User: The target is a C-type lectin domain-containing protein from Cellia.

Target sequence: MLAMEVHGRRYTAYHRPADFFQAWQQCRLMGGQLAPIESEQENSQVVAAIRAVGDLRQQWIIGGTDVGFDGNFLWIGLNQQINYANFFDGEPNNHNGGEDCLTIGIAGTDKWNDIPCHHRQIGFVCAFTD

Starting nanobody sequence: QLQLQESGPGLVKPSETLSLTCTVSGGSVSSGDSFWSWIRQPPGKGLEWIGHIDDEGYASYNPSLKNRVTISVDTSKNQFSLKLSSVTAADTAVYYCARTDFYDYDEESRGQGTLVTVSS

Here is the predicted structure of the unmutated complex.
Amino acid sequence: MLAMEVHGRRYTAYHRPADFFQAWQQCRLMGGQLAPIESEQENSQVVAAIRAVGDLRQQWIIGGTDVGFDGNFLWIGLNQQINYANFFDGEPNNHNGGEDCLTIGIAGTDKWNDIPCHHRQIGFVCAFTD
Amino acid sequence: QLQLQESGPGLVKPSETLSLTCTVSGGSVSSGDSFWSWIRQPPGKGLEWIGHIDDEGYASYNPSLKNRVTISVDTSKNQFSLKLSSVTAADTAVYYCARTDFYDYDEESRGQGTLVTVSS
Repeated sequence: MLAMEVHGRRYTAYHRPADFFQAWQQCRLMGGQLAPIESEQENSQVVAAIRAVGDLRQQWIIGGTDVGFDGNFLWIGLNQQINYANFFDGEPNNHNGGEDCLTIGIAGTDKWNDIPCHHRQIGFVCAFTD
Repeated sequence: QLQLQESGPGLVKPSETLSLTCTVSGGSVSSGDSFWSWIRQPPGKGLEWIGHIDDEGYASYNPSLKNRVTISVDTSKNQFSLKLSSVTAADTAVYYCARTDFYDYDEESRGQGTLVTVSS
């Protein structure tokens, strides 16, 4: 029996080059938030949203960051610590101690990666509550 | 038109470093609109992304290879390169260099590929 989380988010991916902060601002301006992912089911929904406009050969910005709390990732739109995680093996790697931001789509997988927050990606994923 | 050409040794001994160069013509590695990527295809397997470098010099790598791989750019020669250290037979593959456009992600330019065999 597959059980849903309490209330599902609707995810939309945008093929618009941006860094983390630009992606965050664009999601907020559209009335949503940069995508949090709190379950395997939500991760699959994010992947499906990406496949509507692109694919996982590229990384897509999502709403996780450790800005201001090195090594302790939060979903920025929820202001909540990340509990469910889907990092690629050996990630996150806080190499060089920089501030990191999360993507999905590393190495063609549905796994997460940490990147410098200023590093642009080809797109990002927003979450909306209906 | 944009062309990419891989060059480097086709045979590498185990434990040594695989080193390849991609020469770009008809475009610039320092343009602000592209990722410059290395991809490989082991015999009988699908394509595996190795990593890429952007116009600002930031590299991103496949986490499974991260400790062994370096991608760099030489703007004076309009080239970018791959070094993969401590190779084993599992690193035998056709290696491709590629360019992905930030604004049209379906537009990928890929070289012809070069076979690198890791053998004693």

Advisor: All structures and binding effects here are computed predictions, with no experimental measurements behind them.

User: Numbering each chain sequentially, what does G32→E/E56→L/S60→N do in the binder's CDR1 and CDR2?

Advisor: This design is predicted to bind better and becomes the template for further replacements. Binder G32 makes a backbone hydrogen bond to target R120, whereas E32 has no lasting contact, and neither residue at 56 has one. N60 keeps the serine's hydrogen bond to target Q59.

Elsewhere, binder F102 gains a backbone hydrogen bond to target Q58 and packing against Q121, while binder Y105 trades target H15 for R57. Binder W49 loses target I106, and binder N62 loses target A107. Because the replacements come together, none can be given the credit.

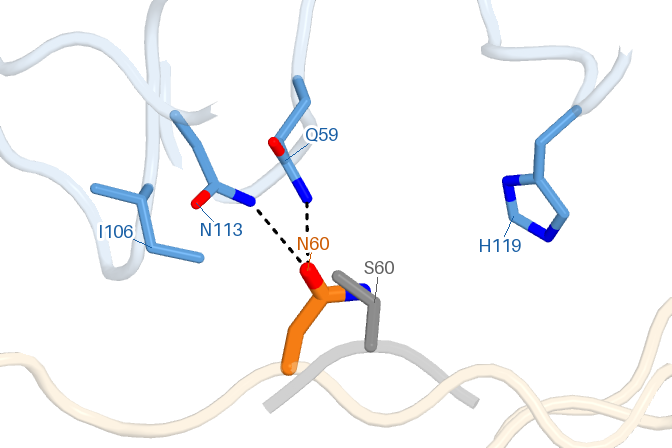
Binder S60→N is shown with the old side chain in gray, the new one in orange, and target Q59, I106, N113 and H119 in blue. Here and below, any dashes link polar atoms that lie close in one sampled model; a bond that most other predictions lack is treated as absent in the text.

User: What about F102→I in CDR3?

Advisor: Predicted affinity is far lower. In the template, the phenylalanine lies against target P17, R120, Q121 and I122, but with isoleucine no reliable binding arrangement emerges. Both are hydrophobic, so the site may need the reach and flat face of the ring.

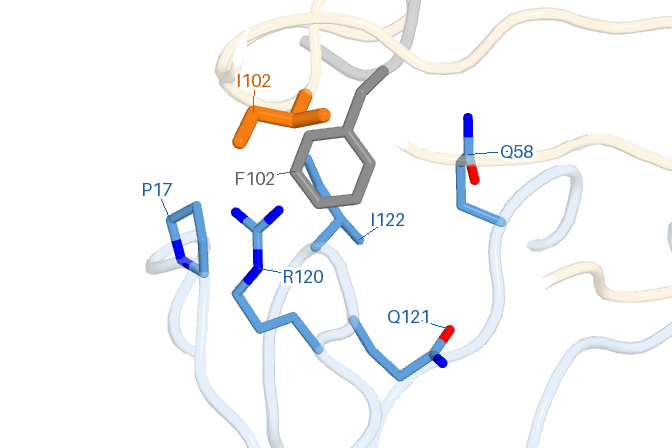
Binder F102→I is shown with target P17, Q58, R120, Q121 and I122.

User: And F102→R at the same position?

Advisor: This is expected to be a much weaker binder. The complex is too uncertain to say what replaces the ring's contacts. Arginine is long enough, but it would bring a positive charge close to target R120 and the nonpolar P17 and I122, probably a poor match.

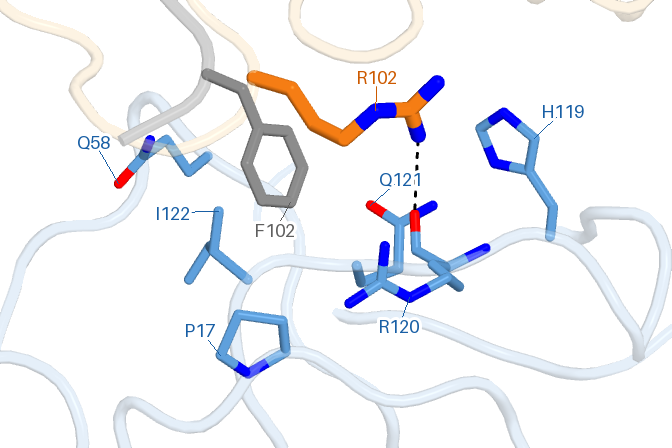
Target P17, Q58, H119, R120, Q121 and I122 are drawn with binder F102→R.

User: How does Y58→L/F102→W/D106→A, across CDR2 and CDR3, fare?

Advisor: It is predicted to bind far worse, and its placement on the target is uncertain. In the template, binder Y58 rests on target P116 and H119, and binder D106 forms a salt bridge with target R57. Leucine removes a ring, alanine removes a charge, and tryptophan may crowd the site that F102 occupies. Any of these could contribute.

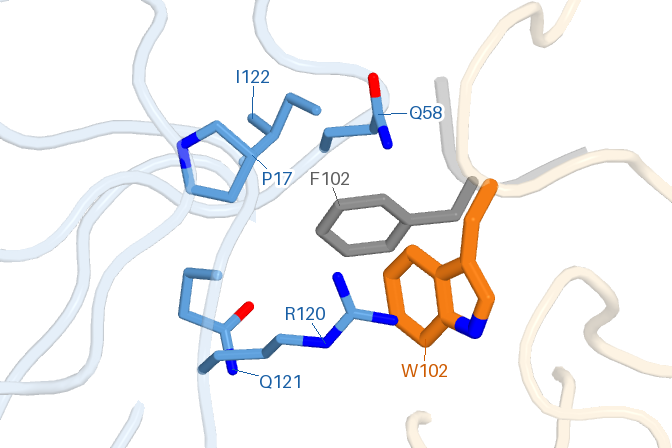
Binder F102→W is overlaid on the template's pose, with target P17, Q58, R120, Q121 and I122.

User: What happens with L56→D/Y58→R/Y105→F in those same loops?

Advisor: Predicted affinity is much lower. The template's L56 has no persistent partner, its Y58 meets target P116 and H119, and its Y105 lies against target R57 and Q58. The new design yields no dependable contacts to compare. Exchanging the ring at 58 for a flexible, charged side chain is a plausible cause, but this design does not isolate it.

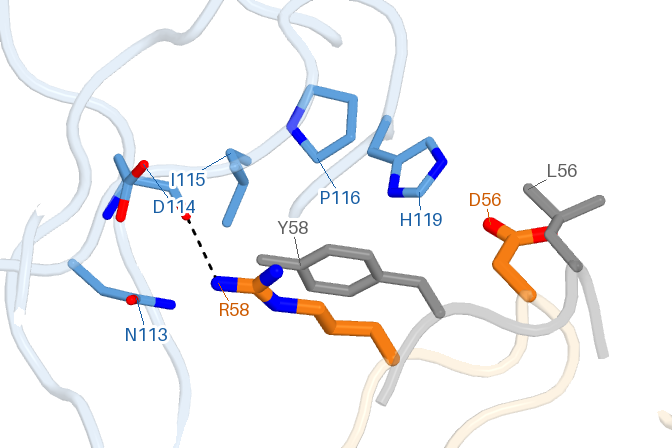
Binder L56→D/Y58→R appears with target N113, D114, I115, P116 and H119.

User: What does N60→R do in CDR2?

Advisor: The design is predicted to bind much worse. Binder N60 hydrogen-bonds to target Q59, while the arginine version cannot be placed with confidence. Arginine can also donate hydrogen bonds, so the likelier difficulty is its length or charge at a position that accepts the smaller, neutral serine and asparagine.

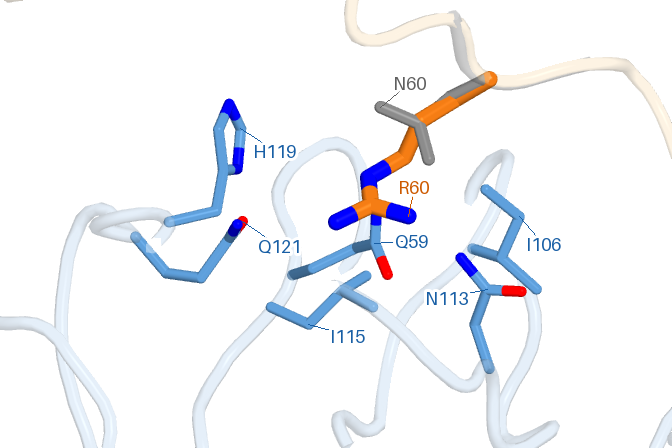
Binder N60→R is laid onto the template's pose, with target Q59, I106, N113, I115, H119 and Q121.

User: And its neighbor, Y61→D?

Advisor: Predicted affinity is about the same, so the template keeps Y61. Tyrosine and aspartate each only graze target I106, although binder W49 regains packing against that residue. Tolerance of such a different side chain suggests that position 61 contributes little to the interface.

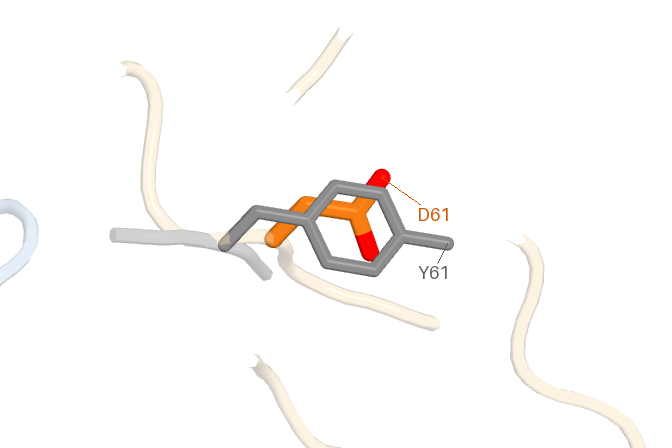
Binder Y61→D is shown with no target residue near enough to draw.

User: What does Y105→F in CDR3 do on its own?

Advisor: It is predicted to bind about as well as the template, which retains Y105. Either ring lies against target R57 and Q58, and binder W49 again picks up target I106. The hydroxyl seems dispensable, which points toward the CDR2 replacements as the trouble in L56→D/Y58→R/Y105→F.

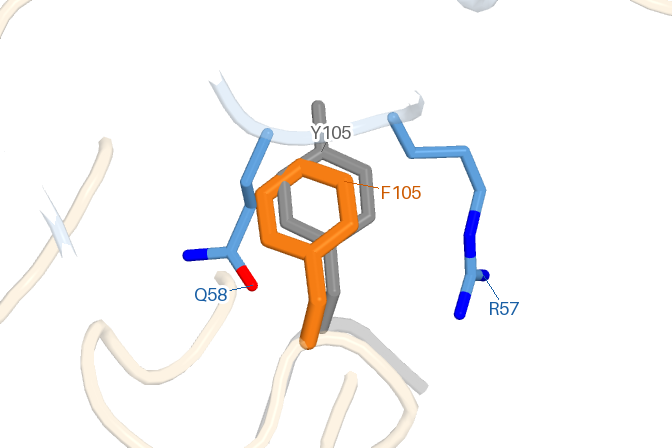
Binder Y105→F is shown beside target R57 and Q58.

User: How about Y105→D?

Advisor: A far weaker binder is expected. The tyrosine's packing on target R57 and Q58 gives way to a complex too uncertain to interpret. Aspartate might look like a partner for that arginine, but the result suggests that a broad ring surface matters more here than an opposite charge.

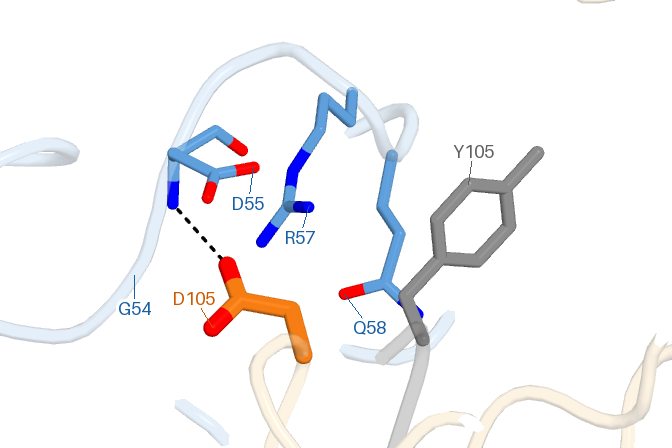
Target G54, D55, R57 and Q58 accompany binder Y105→D.

User: What comes of L56→E, which restores the starting residue in CDR2?

Advisor: Predicted affinity is higher, and this design becomes the template. Neither leucine nor glutamate holds a lasting contact with the target, so the contacts do not explain the gain. A charged residue may simply suit a position left facing water. The result also suggests that the first design improved despite its leucine.

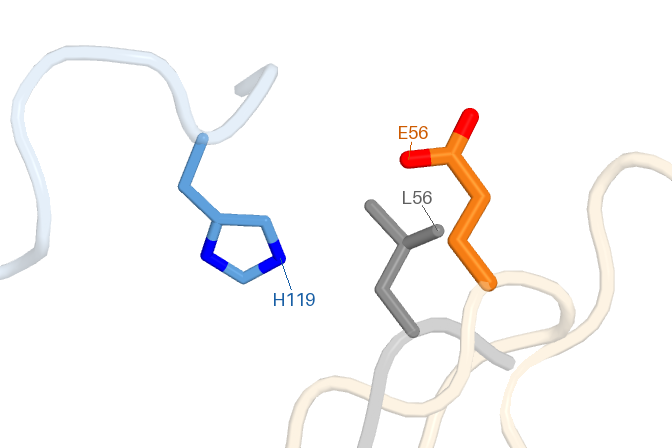
Binder L56→E is drawn with target H119.

User: What is the effect of Y58→S, further along CDR2?

Advisor: It is predicted to bind far worse than the new template. Binder Y58 rests against target H119, and with serine the prediction settles on no trustworthy arrangement. Serine keeps a hydroxyl but lacks the ring, so aromatic packing is probably what counts. That fits the earlier combined designs carrying leucine or arginine here.

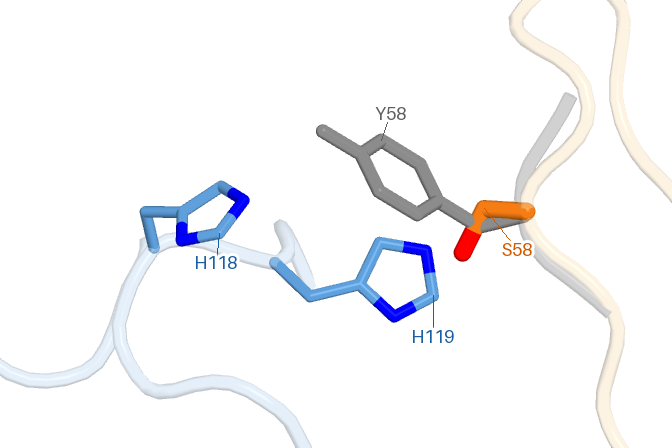
Binder Y58→S is superimposed on the template's pose, with target H118 and H119.

User: And D54→Y, also in CDR2?

Advisor: This design is expected to be a much weaker binder. Binder D54 hydrogen-bonds to target H119, whereas tyrosine bonds to target Q121. Salt bridges also disappear between binder D33 and target R120, and between binder K66 and target E91. The bulky ring may disturb the surrounding polar contacts by more than its new bond repays.

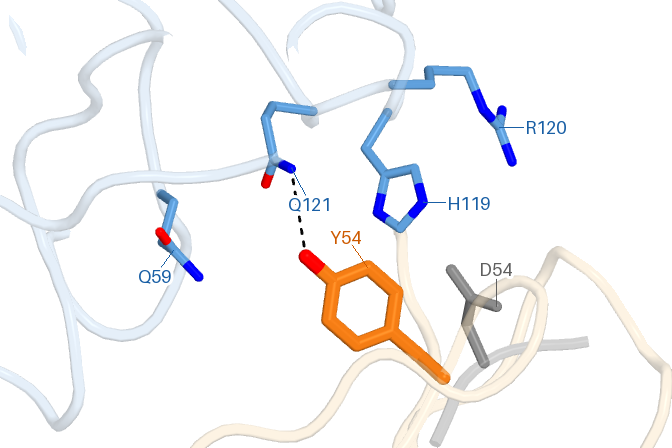
Binder D54→Y appears with target Q59, H119, R120 and Q121.

User: How does D106→N in CDR3 compare?

Advisor: Predicted affinity is essentially unchanged, and D106 stays in the template. Its salt bridge to target R57 becomes a hydrogen bond with asparagine, so a neutral polar partner appears sufficient. The bridge from binder K66 to target E91 is lost here too, suggesting that its loss is not the main problem with D54→Y.

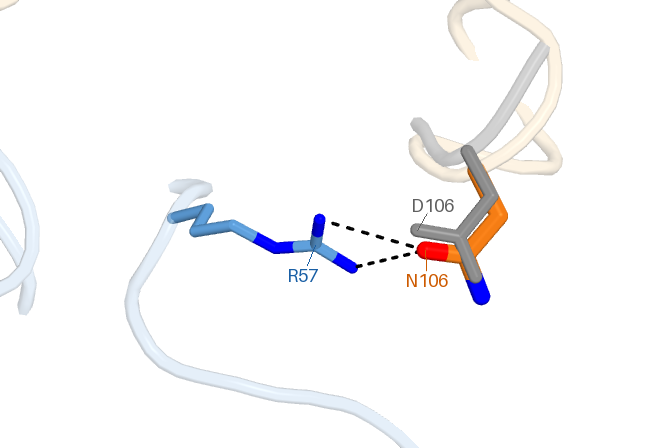
Binder D106→N is shown with target R57.

User: Back in CDR2, what about D54→Q?

Advisor: It is expected to bind about equally well, and the template keeps D54. The hydrogen bond to target H119 fades to a glancing contact, while binder Y103 gains a hydrogen bond to target R120, which may compensate. Position 54 apparently can do without its charge, accepting a flexible amide much more readily than a large ring.

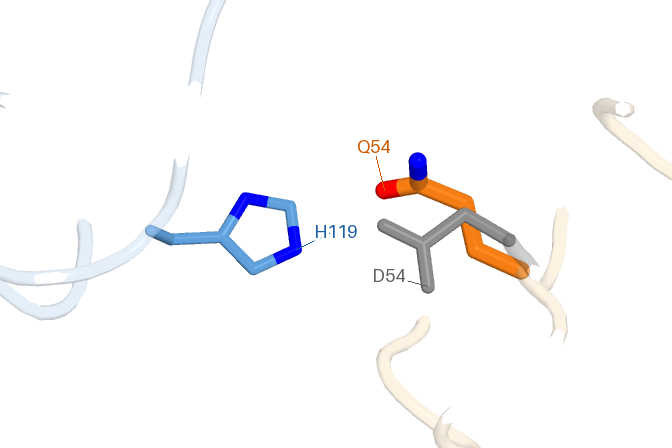
Target H119 is drawn beside binder D54→Q.

User: What does F102→L do in CDR3?

Advisor: Predicted affinity is far lower. Where phenylalanine packs against target P17, R120, Q121 and I122 and makes a backbone hydrogen bond to Q58, leucine keeps only I122. The binder shifts: its Y105 leaves target R57 and Q58 for H15, and its W49 loses target A107. Together with the isoleucine and arginine designs, this suggests that the ring holds the wider interface in position.

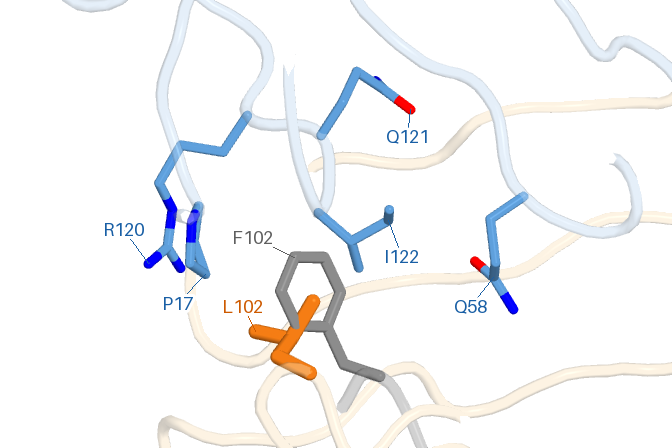
Binder F102→L is shown among target P17, Q58, R120, Q121 and I122.

User: And Y105→S in the same loop?

Advisor: The design is predicted to bind worse. Serine makes a hydrogen bond to target Q58 but gives up the ring's packing against target R57 and Q58, apparently an unequal trade. The setback is smaller than with aspartate, though only phenylalanine matches tyrosine among the replacements here.

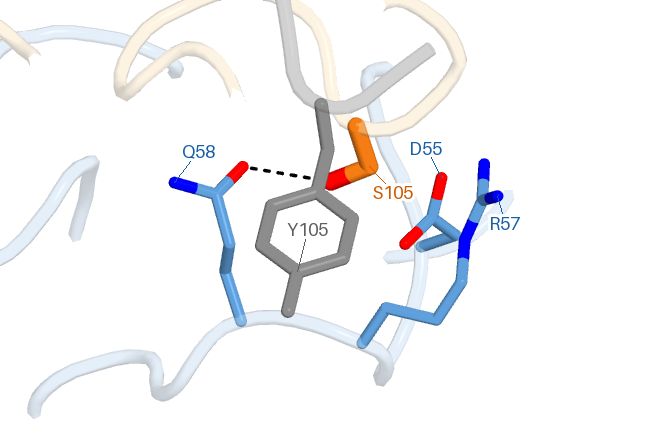
Binder Y105→S appears with target D55, R57 and Q58.

User: What happens with N60→T in CDR2?

Advisor: This is expected to be a stronger binder, and it becomes the template. The asparagine's hydrogen bond to target Q59 gives way to light contact with target Q59 and I106, and binder K66 loses its salt bridge to target E91. These contacts do not readily account for the gain. Threonine's compact, partly nonpolar side chain may fit the space better, consistent with the poor result for arginine.

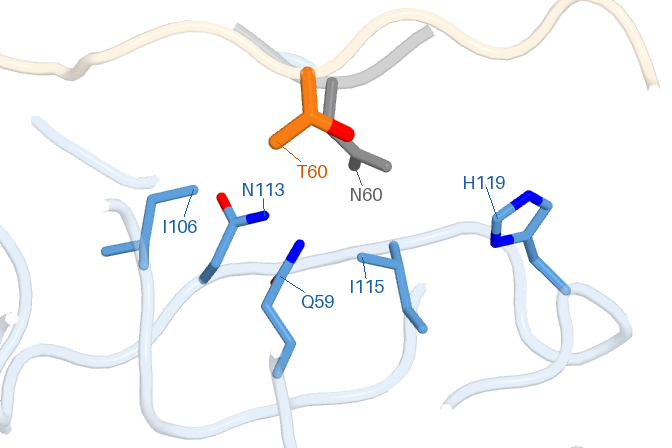
Binder N60→T is drawn with target Q59, I106, N113, I115 and H119.

User: Which design ranks highest overall?

Advisor: The current template does, and it is predicted to bind far better than the starting nanobody. It differs from the start by G32→E/S60→T, since position 56 is glutamate again.

Its sequence is: QLQLQESGPGLVKPSETLSLTCTVSGGSVSSEDSFWSWIRQPPGKGLEWIGHIDDEGYATYNPSLKNRVTISVDTSKNQFSLKLSSVTAADTAVYYCARTDFYDYDEESRGQGTLVTVSS

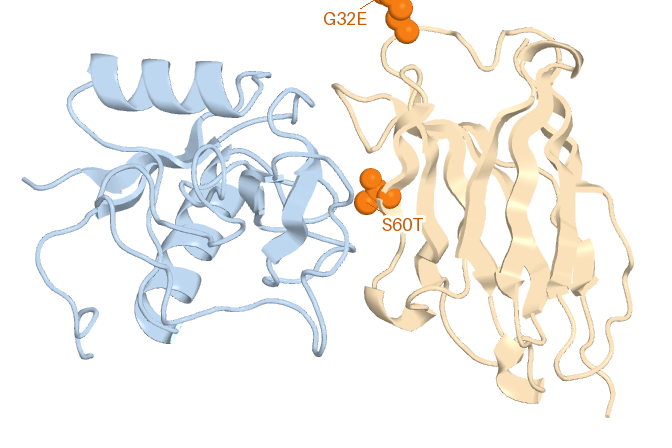
The whole final complex shows the target in pale blue and the binder in pale orange, with the G32→E/S60→T side chains as orange spheres.

User: What does this target want from a binder?

Advisor: The predictions favor aromatic side chains laid against a surface made mostly of target loops. Binder position 102 is best served by phenylalanine, against target P17, R120, Q121 and I122. Binder position 58 favors tyrosine, against target P116 and H119, and binder position 105 takes tyrosine or phenylalanine, against target R57 and Q58.

The polar contacts around these rings are more forgiving. Binder position 54 accepts aspartate or glutamine near target H119, and binder position 106 accepts aspartate or asparagine opposite target R57. The predictions also favor a compact, neutral residue at binder position 60, with threonine ahead of asparagine, and glutamate over leucine at 56. The best design also carries E32, pairs its D33 with target R120, and rests its framework W49, N62 and P63 on the target patch of F88, I106 and A107, but no design isolates their contributions.

In the binder, the predictions argue against aliphatic or positively charged residues at 102, removing the ring at 58 or 105, a bulky ring at 54, and a long, charged side chain at 60.